Q: The target is a DUF6894 domain-containing protein from Hyphomicrobiales.

Target sequence: MGRYYFDLNNGDGRFVDEDGLEFDTREQAVDAASRILLDIARDEIPEMGRGIASISMRDAQSKPIGIISLTFLTEWFDESADQQNHADR

Starting nanobody, numbered sequentially along the chain: QVQLQESGGGLVQAGGSLRLSCAASGSTGRILSMGWYRQAPGKQREFVAISISFLEQLAGSVKGRFTISRDNAKNTVYLQMNSLEPEDTAVYYCNVKKLSDSYWGQGTQVTVSA

The two are predicted to dock like this:
Amino acid sequence: MGRYYFDLNNGDGRFVDEDGLEFDTREQAVDAASRILLDIARDEIPEMGRGIASISMRDAQSKPIGIISLTFLTEWFDESADQQNHADR
Amino acid sequence: QVQLQESGGGLVQAGGSLRLSCAASGSTGRILSMGWYRQAPGKQREFVAISISFLEQLAGSVKGRFTISRDNAKNTVYLQMNSLEPEDTAVYYCNVKKLSDSYWGQGTQVTVSA
């Protein structure tokens, strides 16, 4: 049982968790943070090629203990195919 | 800019119930969490309950007596307070957090008489 703090970092901003949440185990805290991050990412991360969002976890003594990150990347199949198919063919 | 409208406070005898409501309006997109804090005279503001994503947590002193719920369609959070005790007497504040901002309600008085 312990209190954990989830600091959110989204490319446009940083949210510092001043309140924290209580969990019986570190594993439960990681699971909750992961699901919170996925929930945020569903609604907030842009589709402009690359997006990065993270939750930094701190323990009850404000000590950093880990980070969860999501990276979204869109890779287009390259213009080599378009160059080969370069005109109305 | 988020505006918060709290309601539901008042005077109640010990053992009674109250339901607090807090509706958020204005630029309410991307609300991260909604929750409740309270401050009794001469004490620091203390956490009561939070709703964030799928998760709901309550302070240990109110577990089993209070519940928090949220209506996302209305951007409204509720605090159902049952089995009230004189120690629950306080001004209750709604708190709404967005990714970079936090907003507080004006507070609503809850008074529990013995």

A: All structures and binding outcomes here are computed predictions, not measurements.

Q: What does K97R, in the binder's CDR3, do?

A: Predicted affinity is essentially unchanged, so the starting design stays. Lysine rests against the target's F15 and forms a salt bridge with its D19, and arginine does the same. Either long, positively charged side chain seems to suit this acidic loop residue.

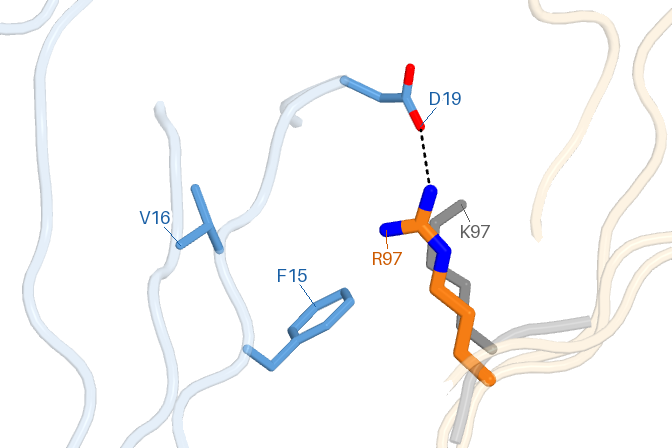
K97R is shown near target F15, V16 and D19, with the old side chain gray, the new one orange and target residues blue. Each close-up shows one of several predicted models, with close polar atoms joined by dashes; the discussion ignores those that don't recur across predictions.

Q: How about L32I in CDR1, together with F54P and L55I in CDR2?

A: This variant outperforms the start in silico and becomes the best design so far. Binder position 54 moves its contacts along the target's helix, from A32 and R35 to R35, I36 and D39. Position 55 leaves target F23 for A32 and I36 on that helix, while position 32 keeps target F15 but gives up I40.

Other binder residues adjust: R30 picks up target I40, and L99 trades target L8 for G13 and F15. A compact proline beside a branched isoleucine may fit the helix more closely, but this variant cannot apportion credit among the mutations.

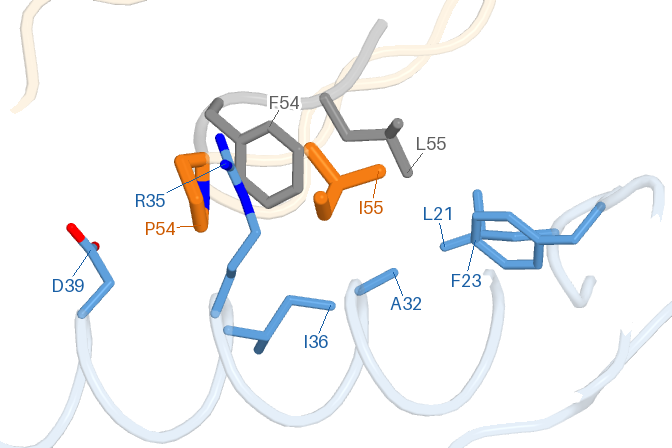
F54P and L55I are shown with target L21, F23, A32, R35, I36 and D39.

Q: On that background, what happens with R30L and I32V in CDR1 plus Q57Y in CDR2?

A: Predicted affinity decreases sharply, and none of the three is kept. The variant has no reliable placement on the target, so only the old contacts offer clues. Binder R30 forms salt bridges with target D43 and E44, which leucine cannot do. Binder I32 touches target F15, and Q57 hydrogen-bonds to the backbone of target E22. Disturbing any of these could contribute.

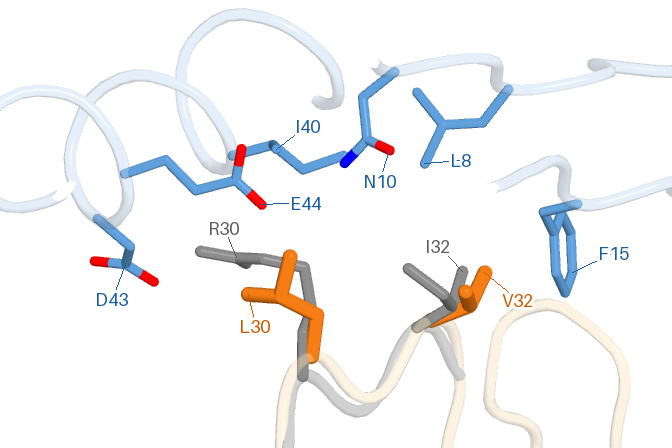
R30L and I32V are overlaid on the earlier design's pose, near target F15, I40, D43 and E44.

Q: And S53W alone, in CDR2?

A: It underperforms in silico, so serine stays. The serine hydrogen-bonds to D39 on the target's helix, whereas tryptophan only leans against that residue. A small hydroxyl is probably a better partner for the carboxylate than a bulky ring.

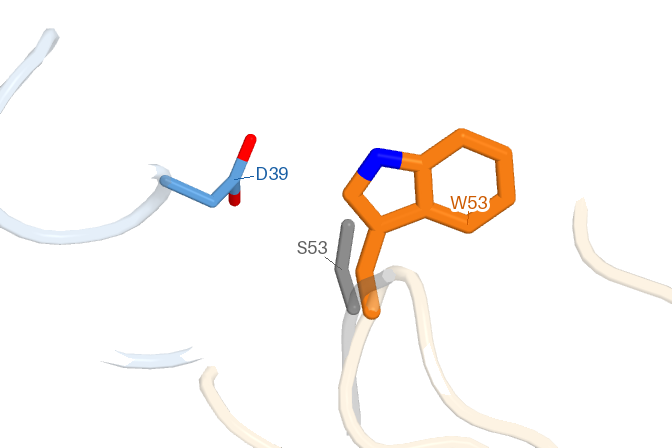
S53W is shown beside target D39.

Q: What comes of combining R30L, P54M and S100F, one in each CDR?

A: The combination underperforms by a wide margin in silico and is dropped. No dependable bound arrangement emerges. In the best design so far, S100 only grazes target R14, but P54 sits against the target's helix and R30 pairs with its D43 and E44. Both variants containing R30L fare badly, which casts suspicion on the lost charge, although that mutation is not isolated in either.

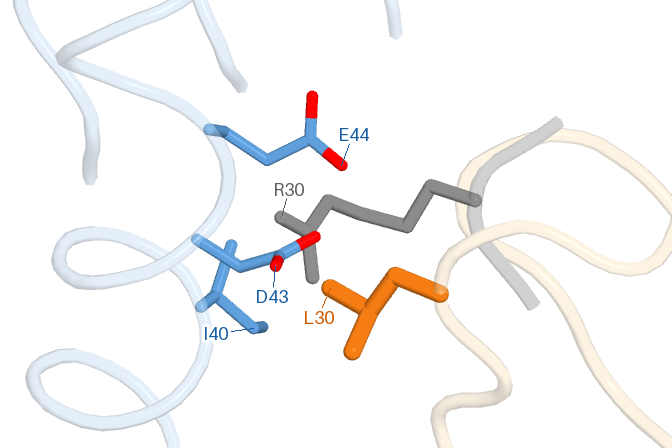
R30L is shown with target I40, D43 and E44.

Q: What is the effect of S33T in CDR1?

A: Predicted affinity increases, making this the best design so far. Serine has no consistent contact with the target, while threonine reaches F15 on a target strand. Binder I50 also gains a contact with target D19, and I55 with target L21. Threonine's extra methyl group may help by meeting the aromatic ring, by settling the neighbouring side chains, or both.

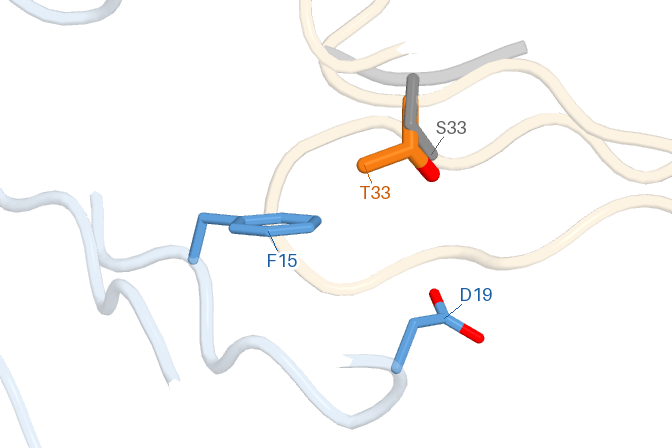
S33T is shown near target F15 and D19.

Q: With T33 in place, how does I52F in CDR2 fare?

A: It outperforms the best design so far in silico and is carried forward. Isoleucine touches target L21 and I36, and phenylalanine keeps both while adding F6 and F15. The larger ring appears to fill more of a hydrophobic patch spanning the target's strands and helix. The gain comes even though binder T33 loses its contact with target F15.

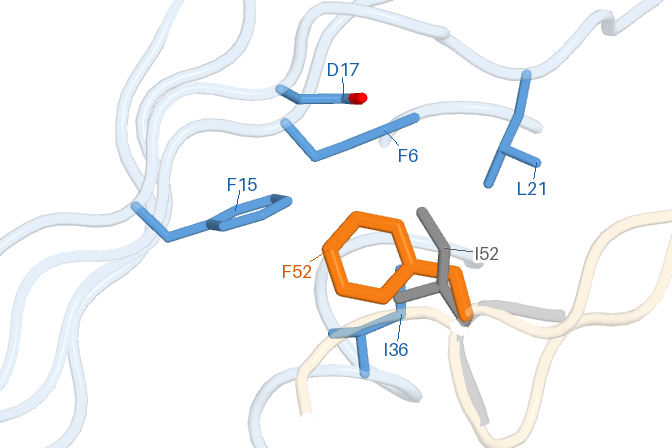
I52F is shown among target F6, F15, D17, L21 and I36.

Q: What about I32K in CDR1 with I50V and F52S in CDR2?

A: There is a large decrease in predicted affinity, so the mutations are discarded. The new contacts are unknown because the complex is too uncertain. Serine removes the ring that touches target F6, F15, L21 and I36, lysine puts a charge where binder I32 meets target F15, and valine shortens the side chain next to target D19. Lost hydrophobic packing is a plausible cause, with no single mutation clearly to blame.

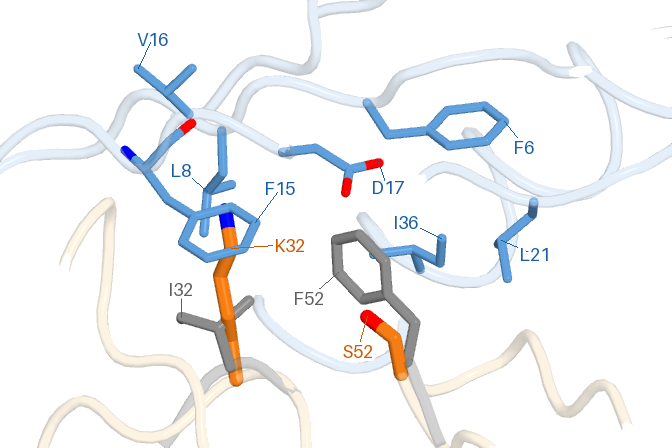
F52S and I32K are superimposed on the earlier design's pose, near target F6, L8, F15, L21 and I36.

Q: What does Q57Y do by itself?

A: It underperforms badly in silico and is not kept. Binder Q57 lies against target L21 and E22 and hydrogen-bonds to the E22 backbone, but with tyrosine the binder cannot be placed with confidence. A rigid ring probably cannot reproduce the slender amide's fit against this strand. This mutation could account for the earlier R30L, I32V and Q57Y result, though that does not show its companions are harmless.

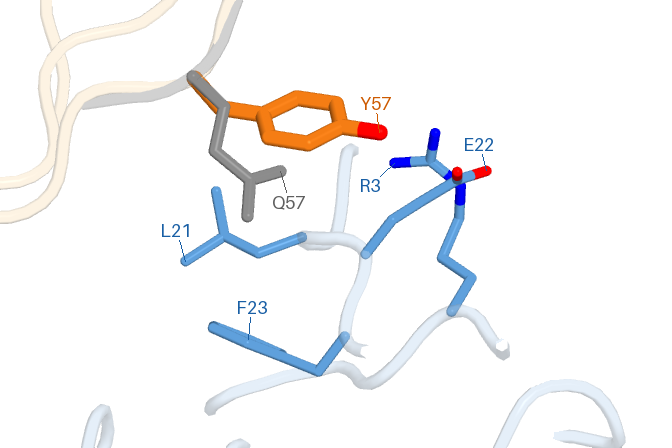
Q57Y is laid onto the earlier design's pose beside target R3, L21, E22 and F23.

Q: How does P54E in CDR2 turn out?

A: Predicted affinity decreases steeply, and proline stays. Glutamate forms a salt bridge with target R35 but loses proline's contacts with I36 and D39. The new charge pair apparently cannot make up for that packing, or perhaps for proline's restraint on the loop. Repulsion from target D39 may add to the cost.

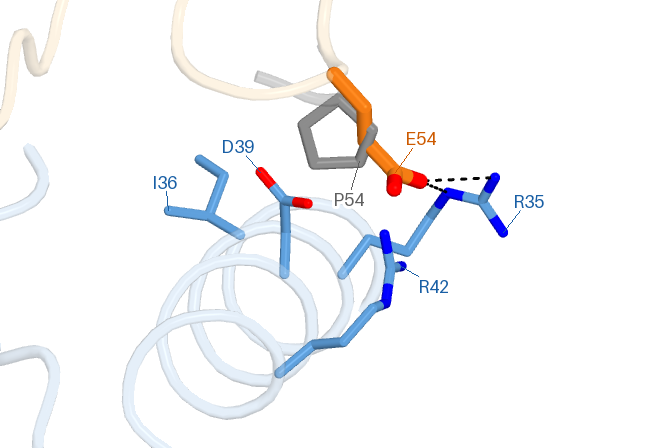
P54E is shown with target R35, I36, D39 and R42.

Q: And F52Y, in the same loop?

A: The two designs perform about equally in silico, so F52 is retained. Tyrosine keeps the contacts with target F6, F15, L21 and I36 and adds a hydrogen bond to the F6 backbone. Binder T33 also regains target F15. The ring seems to be what matters, and the new bond may only repay the cost of taking the hydroxyl out of water.

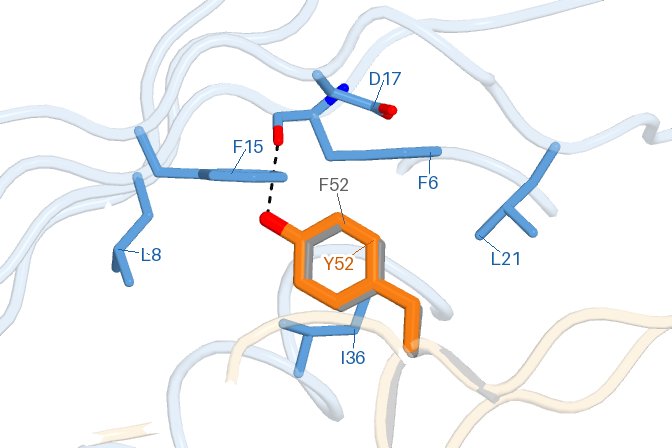
F52Y is shown among target F6, L8, F15, D17, L21 and I36.

Q: What happens with Q57V?

A: This variant heavily underperforms the best design so far in silico and is set aside. It yields no trustworthy bound structure. Valine's short, nonpolar side chain cannot replace glutamine's hydrogen bond to the backbone of target E22. Since a small residue fares poorly here just as tyrosine does, excess bulk is unlikely to be the whole explanation.

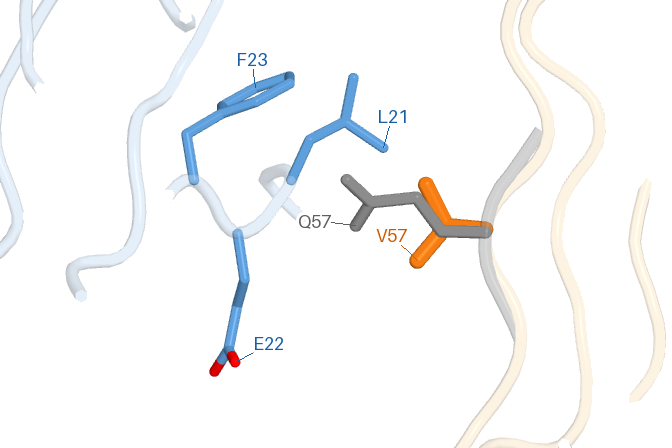
Q57V is overlaid on the earlier design's pose near target L21, E22 and F23.

Q: What is predicted for F52R?

A: Predicted affinity decreases greatly, so phenylalanine remains. Where the variant would sit is unclear. Although the target's helix carries acidic residues, the side chains that binder F52 actually touches are hydrophobic. Arginine would probably bury a charge among them while giving up the ring's fit.

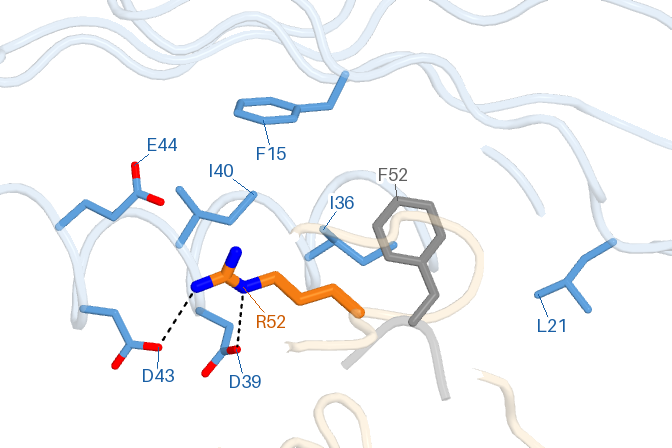
F52R is placed on the earlier design's pose with target F15, L21, I36, D39, I40, D43 and E44.

Q: How does K97Y in CDR3 compare?

A: It underperforms markedly in silico, and lysine is kept. Tyrosine rests on target F15, but the salt bridge to target D19 disappears. Binder I50 also loses target D19, I55 loses R35, and L99 loses D12. Given that arginine keeps the bridge and makes little difference in the starting design, positive charge looks like the important feature at 97.

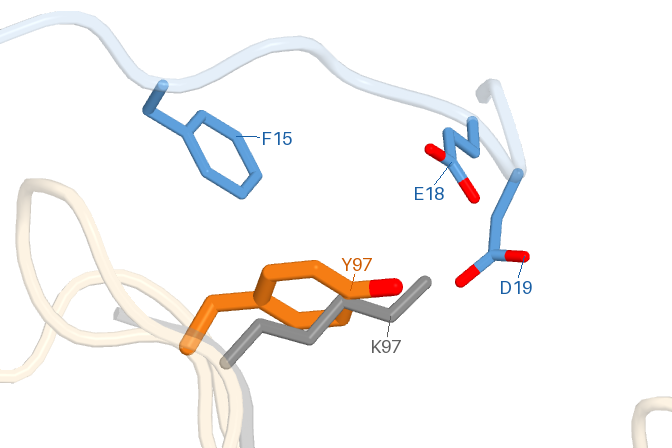
K97Y is shown near target F15, E18 and D19.

Q: What about Q57K?

A: Predicted affinity decreases, though less than with tyrosine or valine, and glutamine stays. Lysine preserves the hydrogen bond to the target's E22 backbone and the contact with L21, while its other packing shifts from E22 to F23. Elsewhere, the binder's framework residue Y37 loses its hydrogen bond to target D19, and I50 and L99 lose target D19 and D12, respectively. Keeping the backbone bond may explain the milder setback.

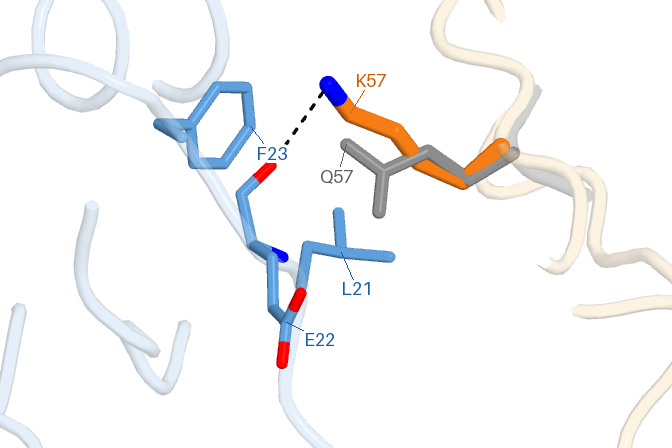
Q57K is shown beside target L21, E22 and F23.

Q: And P54F, which restores the starting residue?

A: The reversal strongly underperforms in silico and is not adopted. Phenylalanine touches target R35 and I36 but misses D39, and binder I55 loses target R35. New contacts by binder T33, Y37 and S53 do not compensate. Together with P54E, this suggests that proline's compact shape or backbone rigidity matters in this background.

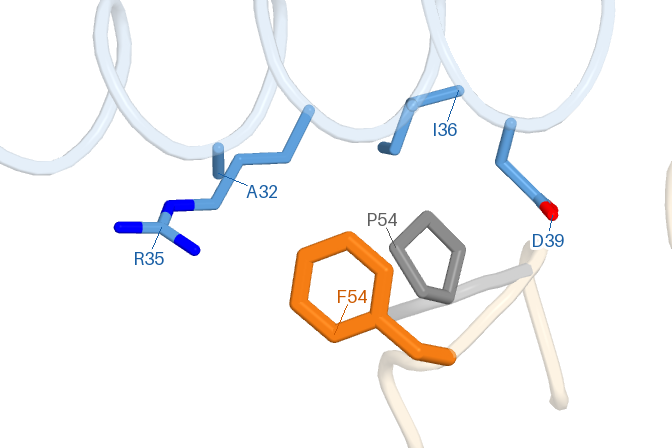
P54F is shown with target A32, R35, I36 and D39.

Q: Which design is best overall?

A: It carries L32I, S33T, I52F, F54P and L55I. It far outperforms the start in silico, and its interface is predicted with confidence.

Final sequence: QVQLQESGGGLVQAGGSLRLSCAASGSTGRIITMGWYRQAPGKQREFVAISFSPIEQLAGSVKGRFTISRDNAKNTVYLQMNSLEPEDTAVYYCNVKKLSDSYWGQGTQVTVSA

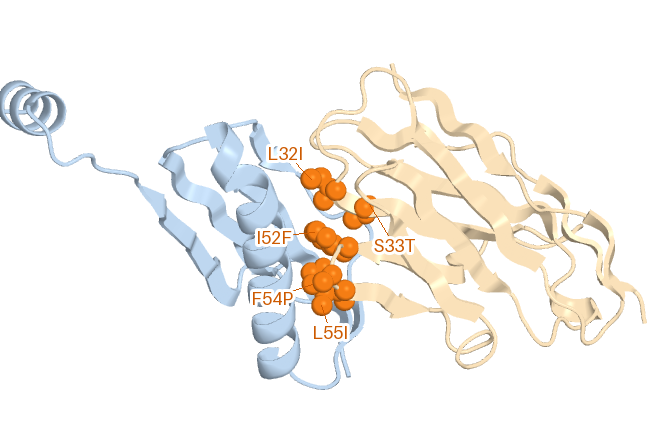
The whole final complex is shown with the target pale blue, the binder pale orange and side chains that differ from the start as orange spheres.

Q: What does this target want from a binder?

A: The predictions favor a hydrophobic centre with polar partners around it. At binder position 52, phenylalanine or tyrosine covers target F6, F15, L21 and I36. Proline at 54 fits the target's helix, with I55 beside it. Binder I32 and L99 both touch target F15, and threonine is preferred to serine at 33, although its direct contact does not persist.

Around that centre, they favor glutamine at 57 for the backbone of target E22, serine at 53 for target D39, and lysine or arginine at 97 for target D19, which binder Y37 and I50 also contact. Binder R30 pairs with target D43 and E44 and seems worth keeping, though the evidence comes only from combined mutations.

The predictions argue against arginine at 52, a bulky ring at 53, replacing P54 or Q57, and removing the positive charge at 97. An added salt bridge or hydrogen bond does not by itself raise predicted affinity, so the existing fit is worth protecting first.